# A nanobody against ribosomal protein uL22

The target is uL22, a protein of the large subunit of the bacterial ribosome. The site spans two helices and the loop that follows the second, a surface that mixes charged side chains with hydrophobic patches. All structures and binding effects described here are inferred by computation, and none is observed experimentally.

Target sequence: MESKAIVRYVGITPRKVRLVSDLVRGKSITQALTILKFSTRKRTAKTISTLLESAMANAEQKGRIDVDNLFVKTLLVDQGPTLKRFTSRAKGQGMRILKKTSHISVVLEEK

Starting nanobody: AVQLQASGGGFVQPGGSLRLSCAASGFTSRISYDNWFRQAPGKEREFVSEIMGLSGITYYADSVKGRFTISRDNSKNTVYLQMNSLRAEDTATYYCAKRVLNYKTGKLETYWGQGTQVTVSS

A model of the two together, with the target as the first chain:
């Protein structure tokens, strides 16, 4: 049994997402959520945790699951569009900054 | 300290109804699977019902389908088992259980409440 979830247009760079996603790829879901709970990269970890929980809910809809045997089979981080953002500066002229975004997808597998 | 308190058992005539409650305290993870089990004297503990943690989808043992309903009130941290059309074979000690991610161990662990007695007799 497999379940999937995706989140798009995440305002975290792909490099920052991959630093955390690499730690949980291939882990059991309980281990992955535990790693994310104690991550120092709180925003990224919250984003990935929410995605994993969405995939778990999708798995539950397919039938009774054995959570102890549910694993992060794939966890992919793709670059999304780069957004132009403007910030306030003293005395008027905004500065353009470029913000990379990410698309993150997960497949959970019950073994 | 985590605690589960089951209540609502009692004596009832066949065809009657009872509602069991399982109040939870001290749990911090939202990843939780809530269950009812029962054990009649001389028998093994058997599954009665489950409500899934994230989706809220419910499951029932065949022997209770259509008669029992599990539900959850997250604002009260309480799980209920509405038991209708009770039969003598439903006589048992009913236990609630919660399967919860324990961040210290990194595992989904089972916690049991104290049982509540349900007796169905004429």
């Amino acid at each position: 049994m497999e379940s999937k979830a995706i989140v798009r247009y995440v305002g975290i760079t792909p490099r920052k997402v991959r630093l955390v996603s690499d730690l949980v790829r291939g882990k059991s879901i309980t281990q992955a959520l535990t790693i994310l709970k104690f991550s120092t990269r709180k925003r990224t970890a919250k984003t990935i945790s929410t995605l994993l929980e969405s995939a778990m809910a999708n798995a539950e809809q397919k039938g009774r699951i054995d959570v102890d045997n549910l694993f992060v089979k794939t966890l992919l981080v793709d670059q999304g569009p780069t957004l132009k953002r403007f910030t306030s500066r003293a005395k008027g002229q905004g500065m353009r900054i470029l913000k990379k975004t990410s698309h993150i997808s997960v497949v959970l597998e019950e073994k | 300290a985590v605690q589960l308190q089951a209540s609502g058992g009692g004596f009832v005539q066949p065809g009657g109804s009872l509602r069991l409650s399982c109040a939870a305290s001290g749990f911090t993870s939202r990843i939780s699977y809530d269950n009812w089990f029962r054990q009649a004297p001389g028998k093994e503990r058997e599954f009665v019902s489950e409500i899934m943690g994230l989706s809220g989808i419910t499951y029932y043992a065949d022997s209770v389908k259509g008669r029992f309903t599990i539900s959850r009130d997250n604002s009260k941290n309480t799980v209920y088992l509405q038991m209708n059309s009770l039969r003598a074979e439903d006589t048992a000690t009913y236990y609630c259980a919660k399967r919860v991610l324990n961040y210290k161990t990194g595992k989904l662990e089972t916690y049991w409440g104290q049982g509540t007695q349900v007796t169905v007799s004429s």

Numbering runs sequentially along each chain, not by an antibody scheme. At the start, the binder's CDR1 and CDR2 loops face the target helix bearing E53 and E60, while CDR3 covers the helical stretch from T30 to F38. The target's loop, around R64 and D68, meets both CDR and framework residues. Each round mutates the template, the best design so far.

## CDR1 and CDR2 along the acidic helix

Round 1 changes R to P at position 30 in CDR1 and L to F at position 101 in CDR3. Computed binding goes down sharply. In the template, R30 forms a salt bridge with the target's E53, and L101 rests against its T30 and L33. The variant cannot be placed reliably, so lost charge, a constrained backbone and added bulk all remain possible causes.

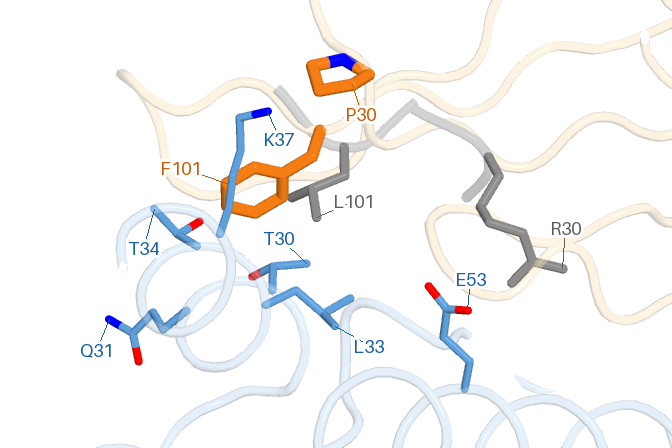
R to P at position 30 and L to F at position 101 near target T30, L33 and E53, with old side chains gray, new ones orange and target residues blue. In every panel, a dashed line is a polar contact in that particular model; a bond that most other predictions lack is treated as absent in the text.

Round 2 makes a single mutation, R to F at position 30, and gives a far poorer predicted binder. No dependable bound arrangement emerges. A phenyl ring cannot pair with the carboxylate of target E53, which suggests that the salt bridge matters.

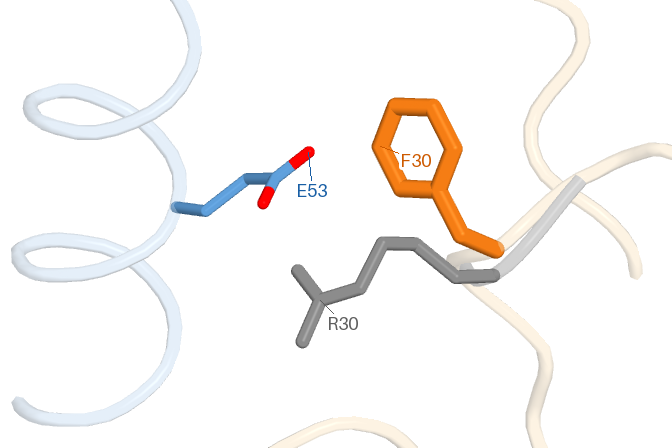
R to F at position 30 beside target E53, with the variant laid onto the template's pose.

Round 3 changes L to E at position 54 and S to N at position 55, both in CDR2, and is expected to reduce affinity greatly. The template's L54 lies against target E53, M56 and A57, and both original residues hydrogen-bond to target E60. The variant's placement is uncertain, but a new carboxylate between these glutamates would plausibly be repelled.

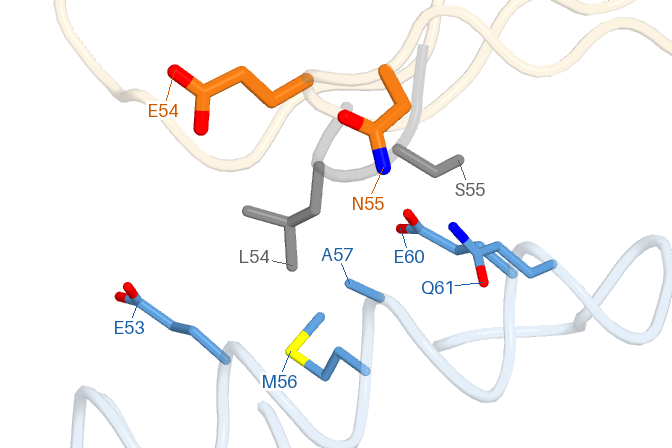
L to E at position 54 and S to N at position 55, with target E53, M56, A57 and E60.

In round 4, with R to H at position 30 and S to M at position 55, the modelled interface deteriorates markedly. Histidine offers target E53 a hydrogen bond in place of the salt bridge. Methionine touches target A57 and Q61 but gives up serine's bonds to E60, and the binder's L54 loses contact with M56 and A57. Either mutation could be responsible.

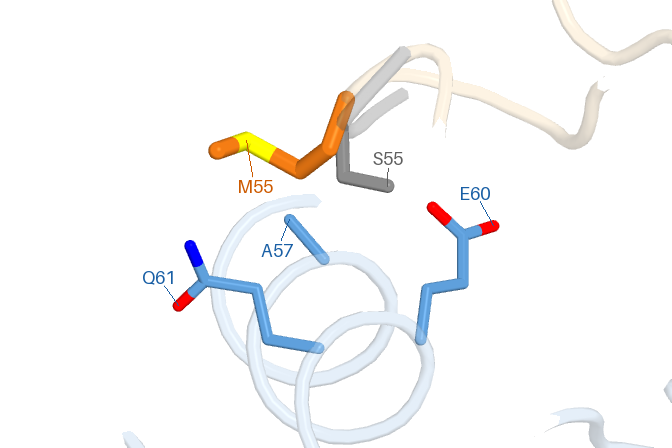
S to M at position 55, with target A57, E60 and Q61.

## Aliphatic side chains across the site

Round 5 changes L to R at position 108 in CDR3, and computed binding goes down steeply. Leucine sits against target V67, whereas arginine forms a salt bridge with D68. The binder's R99 also gains a bridge to target D66, while its Y59 leaves G63. Ion pairs must compete with water, and these apparently do not repay the lost hydrophobic contact.

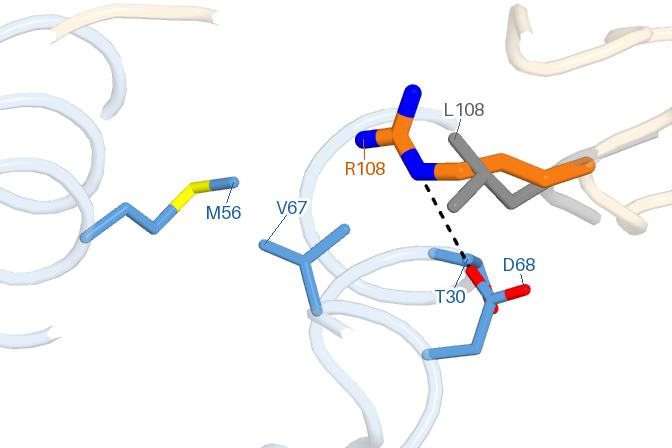
L to R at position 108, with target V67 and D68.

Round 6 combines I to V at position 31 in CDR1 with K to S at position 104 in CDR3. The result is a better predicted binder and becomes the template. Isoleucine leans on target E53, while the smaller valine meets M56, a more natural partner for a hydrocarbon. Position 104 has no persistent contact in either form, although an indirect contribution cannot be excluded.

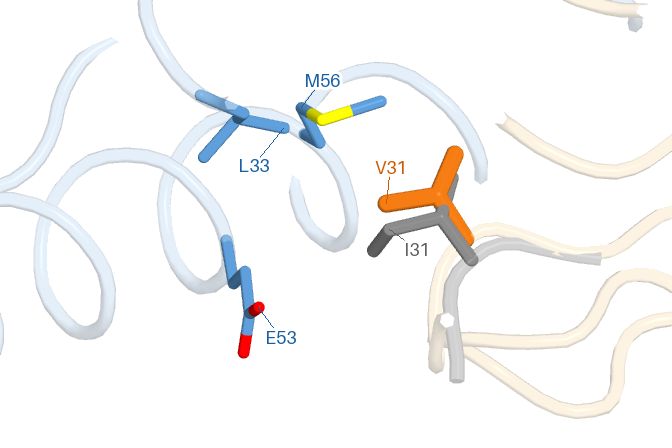
I to V at position 31, with target L33, E53 and M56.

Round 7 changes I to P at position 57 in CDR2 and reverts S to K at position 104. The pair is expected to reduce affinity substantially. Proline keeps the contact with target Q61 and adds E60, but the binder's V31 and L54 both lose M56, and L54 also loses E53. Proline may distort CDR2, though the lysine, still without a lasting contact, could share the blame.

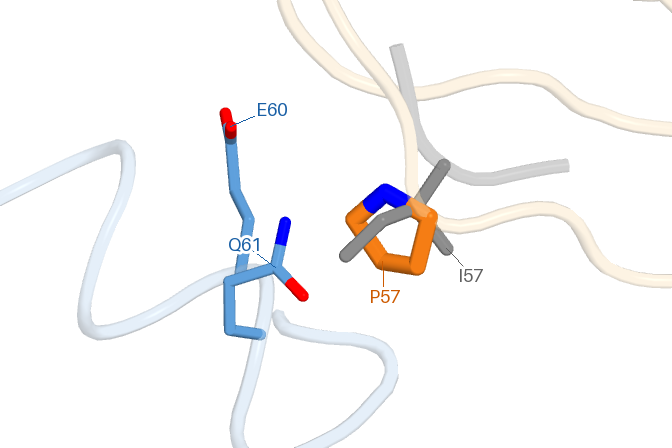
I to P at position 57, with target E60 and Q61.

Round 8 brings M to F at position 52 and L to W at position 54, making a much poorer predicted binder. In the template, these CDR2 residues lie against target E60 and R64, and against E53, M56 and A57, respectively. The variant finds no trustworthy orientation, perhaps because rigid aromatic rings overfill the space.

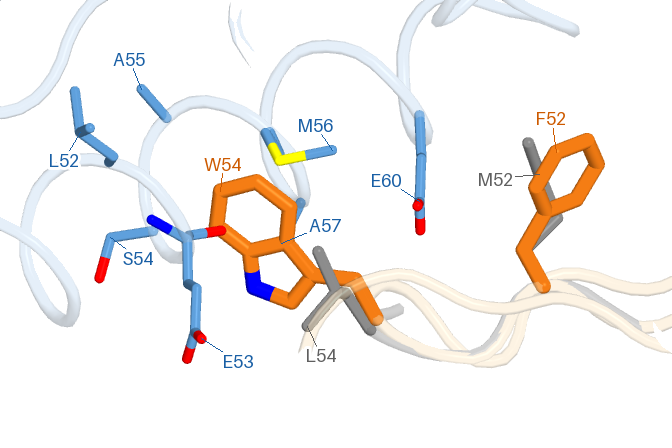
M to F at position 52 and L to W at position 54, laid onto the template's pose, with target E53, M56, A57 and E60.

Round 9 changes M to A at position 52 alone. The modelled interface improves, and the mutation is carried forward. Alanine still touches target E60 but no longer reaches R64. The binder's Y59 trades its hydrogen bond to the backbone of R64 for bonds to the backbone of E60 and G63, while V31 and L54 lose some packing. Removing bulk may let Y59 settle against the end of the helix.

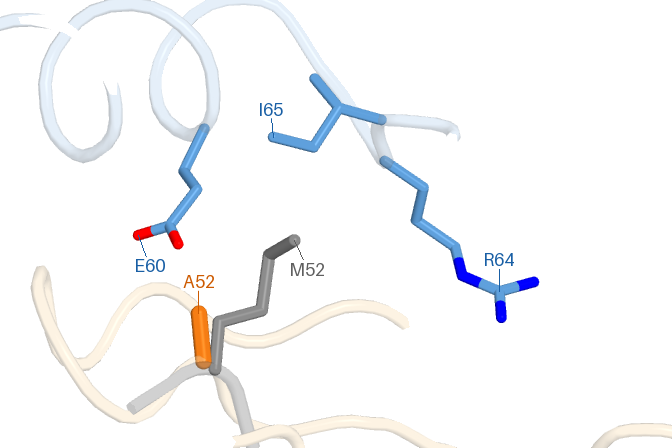
M to A at position 52, with target E60, R64 and I65.

## CDR3 and the helix bearing T34

Round 10 changes V to I at position 31 and Y to L at position 103 in CDR3, and computed binding goes down a long way. Position 31 only grazes the target with either side chain. Y103 spreads across target T34, K37 and F38, whereas leucine meets L33 and K37 and bonds to T34 through its backbone. Lost aromatic packing against F38 is a plausible cause, but it is not isolated.

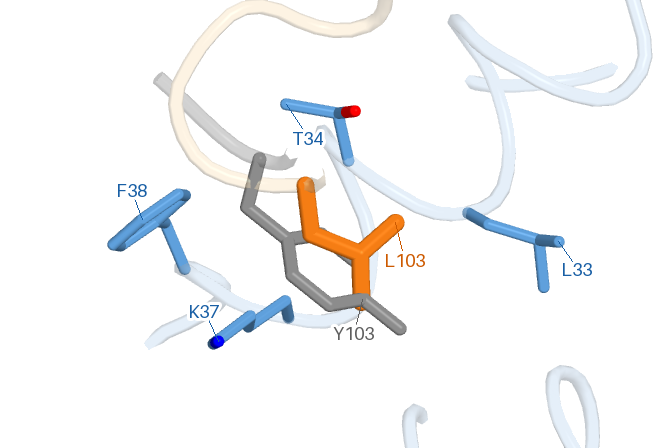
Y to L at position 103, with target L33, T34, K37 and F38.

Round 11 pairs N to W at position 35 in CDR1 with G to T at position 106 in CDR3, giving a poorer predicted binder. Threonine keeps glycine's backbone bond to target T30 and adds contact with T34. N35 brushes target R64, while tryptophan finds no stable partner. Elsewhere, framework F47 loses R64 and the binder's Y59 loses its bonds to E60 and G63, which may outweigh the added packing.

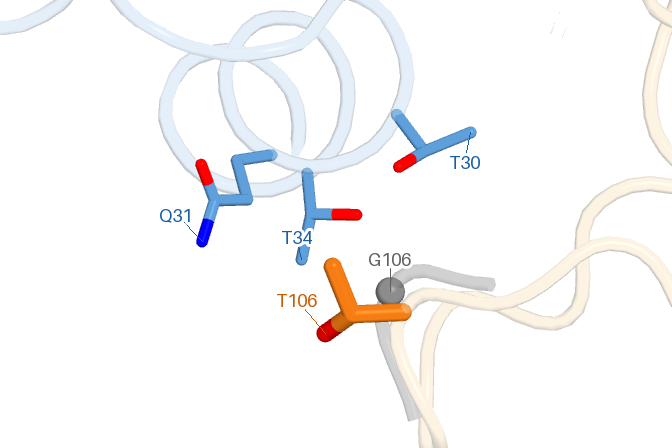
G to T at position 106, with target T30, Q31 and T34.

## E60 and its surroundings

With Y to F at position 33 in CDR1 and S to D at position 55, round 12 is expected to reduce affinity severely. Both original residues hydrogen-bond to target E60. No reliable complex emerges, but the chemistry suggests a reason: phenylalanine removes a hydroxyl donor, and aspartate puts negative charge beside a carboxylate.

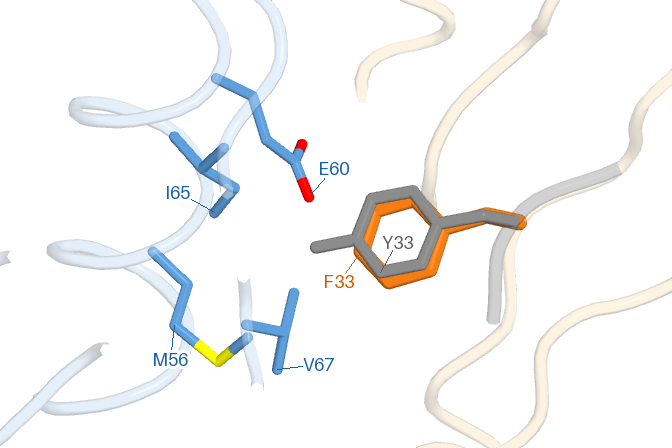
Y to F at position 33, laid onto the template's pose, with target M56, E60, I65 and V67.

Round 13 changes G to L at position 53 in CDR2 and V to A at position 100 in CDR3. Computed binding goes up, and both mutations enter the template. Neither position holds a steady contact before or after, so direct contacts do not explain the gain. The loops may shift: the binder's V31 regains target M56 and its Y59 bonds again to the backbone of R64, while A52 and Y59 shed some packing.

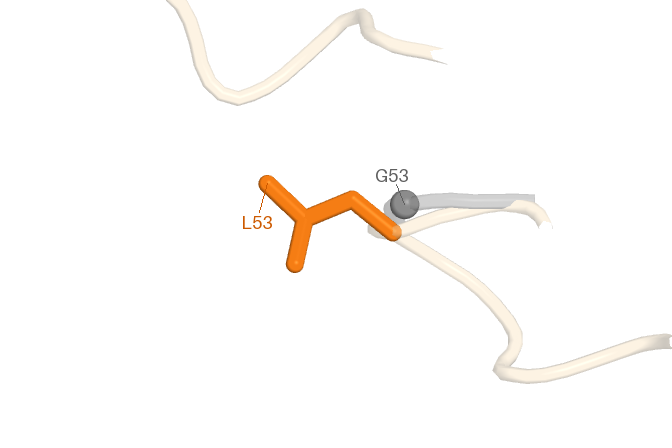
G to L at position 53, with no target residue close enough to be drawn.

In round 14, L to H at position 54 accompanies Y to W at position 59 in CDR2, and the modelled interface deteriorates. Histidine keeps target M56 and exchanges contact with E53 for a hydrogen bond to E60, while the binder's S55 loses its backbone bond there. Tryptophan covers target E60, G63 and R64 without tyrosine's bonds to their backbone, suggesting that a larger ring is no substitute for the hydroxyl.

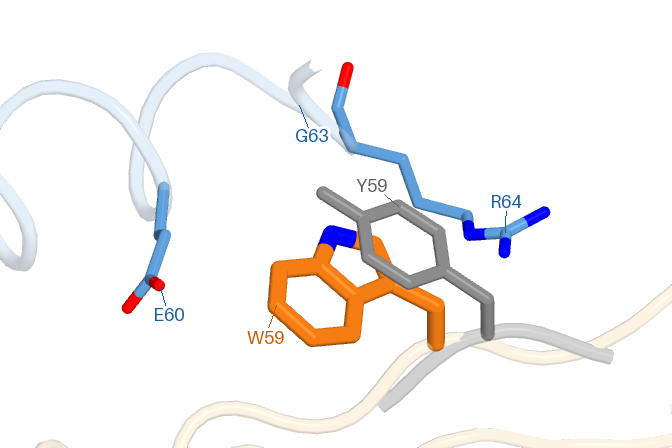
Y to W at position 59, with target E60, G63 and R64.

Round 15 changes L to K at position 54 and S to N at position 55, yielding a far poorer predicted binder. Lysine gains a salt bridge with target E53 but abandons M56, as does the binder's V31. Asparagine still hydrogen-bonds to target E60, without serine's backbone bond or packing. The binder's R99 also comes close to target R64, probably adding repulsion.

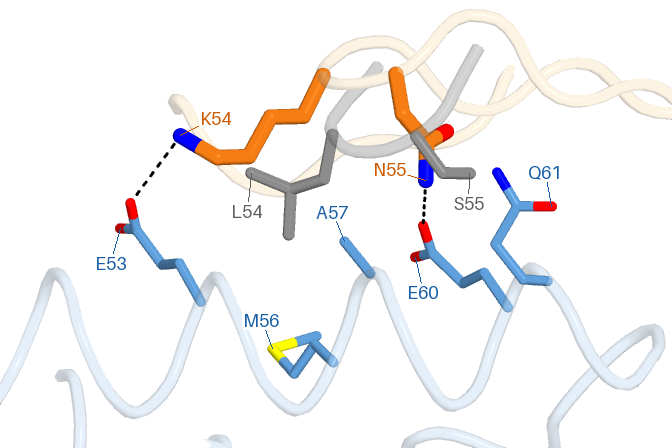
L to K at position 54 and S to N at position 55, with target E53, M56, A57 and E60.

Round 16 changes S to L at position 55 and R to N at position 99 in CDR3. Computed binding goes down sharply. Leucine touches target A57 and Q61 but makes no bond to E60, and the short, neutral asparagine loses arginine's salt bridge to target D68. Both polar losses may contribute.

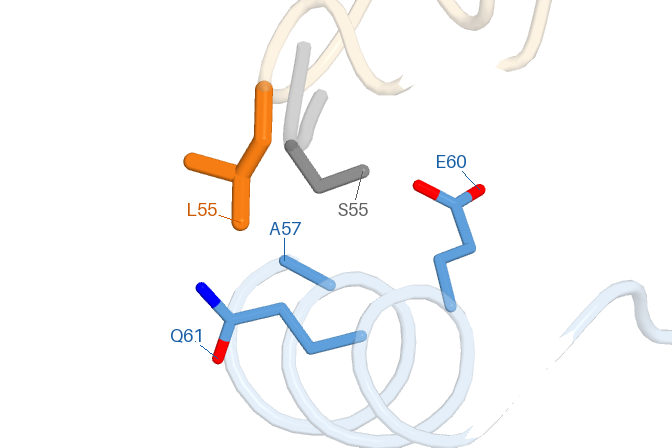
S to L at position 55, with target A57, E60 and Q61.

Round 17 changes only Y to N at position 33, and the modelled interface deteriorates greatly. Tyrosine hydrogen-bonds to target E60 and lays its ring against E60 and V67, whereas asparagine scarcely reaches E60. The position appears to need reach and ring surface as well as polarity.

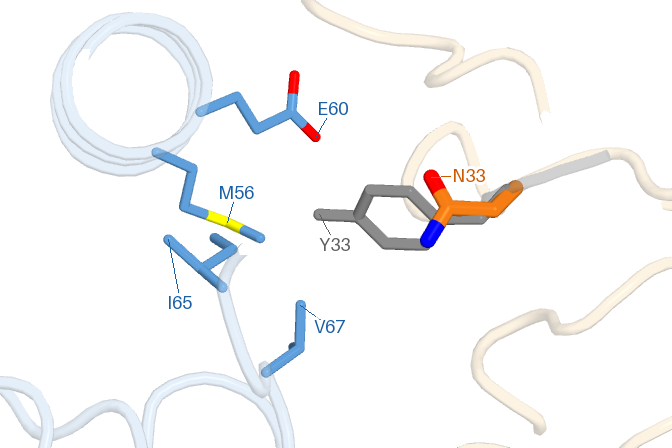
Y to N at position 33, with target M56, E60, I65 and V67.

## The interface as a whole

The best design is the template from round 13, a far better predicted binder than the start, with a confidently modelled interface. It carries I to V at position 31, M to A at 52, G to L at 53, V to A at 100 and K to S at 104.

Final nanobody: AVQLQASGGGFVQPGGSLRLSCAASGFTSRVSYDNWFRQAPGKEREFVSEIALLSGITYYADSVKGRFTISRDNSKNTVYLQMNSLRAEDTATYYCAKRALNYSTGKLETYWGQGTQVTVSS

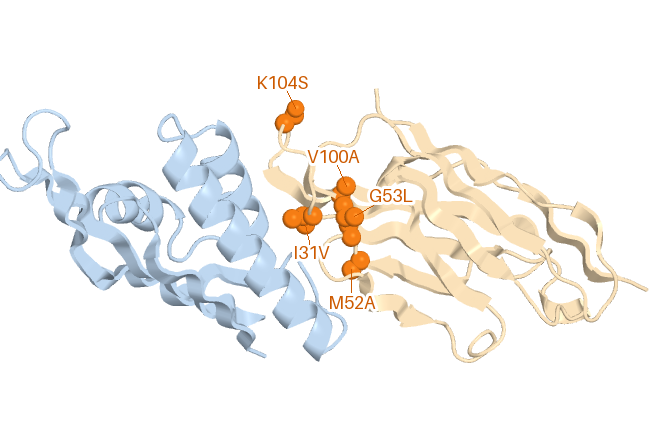
The final complex, with the target pale blue, the binder pale orange and side chains that differ from the start as orange spheres.

The predictions favor a binder that offers hydroxyl groups to the target's E60 from Y33 and S55, and to the nearby backbone from Y59. Complementary charges surround this centre: the binder's R30, E50 and R99 pair with target E53, R64 and D68, respectively. Aliphatic side chains cover the hydrophobic patches, with V31 and L54 on target M56, L101 on L33 and L108 on V67, while aromatic Y103 meets F38. At binder position 52, small alanine is preferred to methionine.

The evidence is clearest at positions 30, 33, 52 and 108, each mutated alone. Elsewhere it rests on paired mutations or on contacts only. The predictions argue against placing acidic groups near the target's glutamates, crowding positions 52 and 54 with aromatic rings, replacing S55, or giving up hydrophobic contact for a new salt bridge.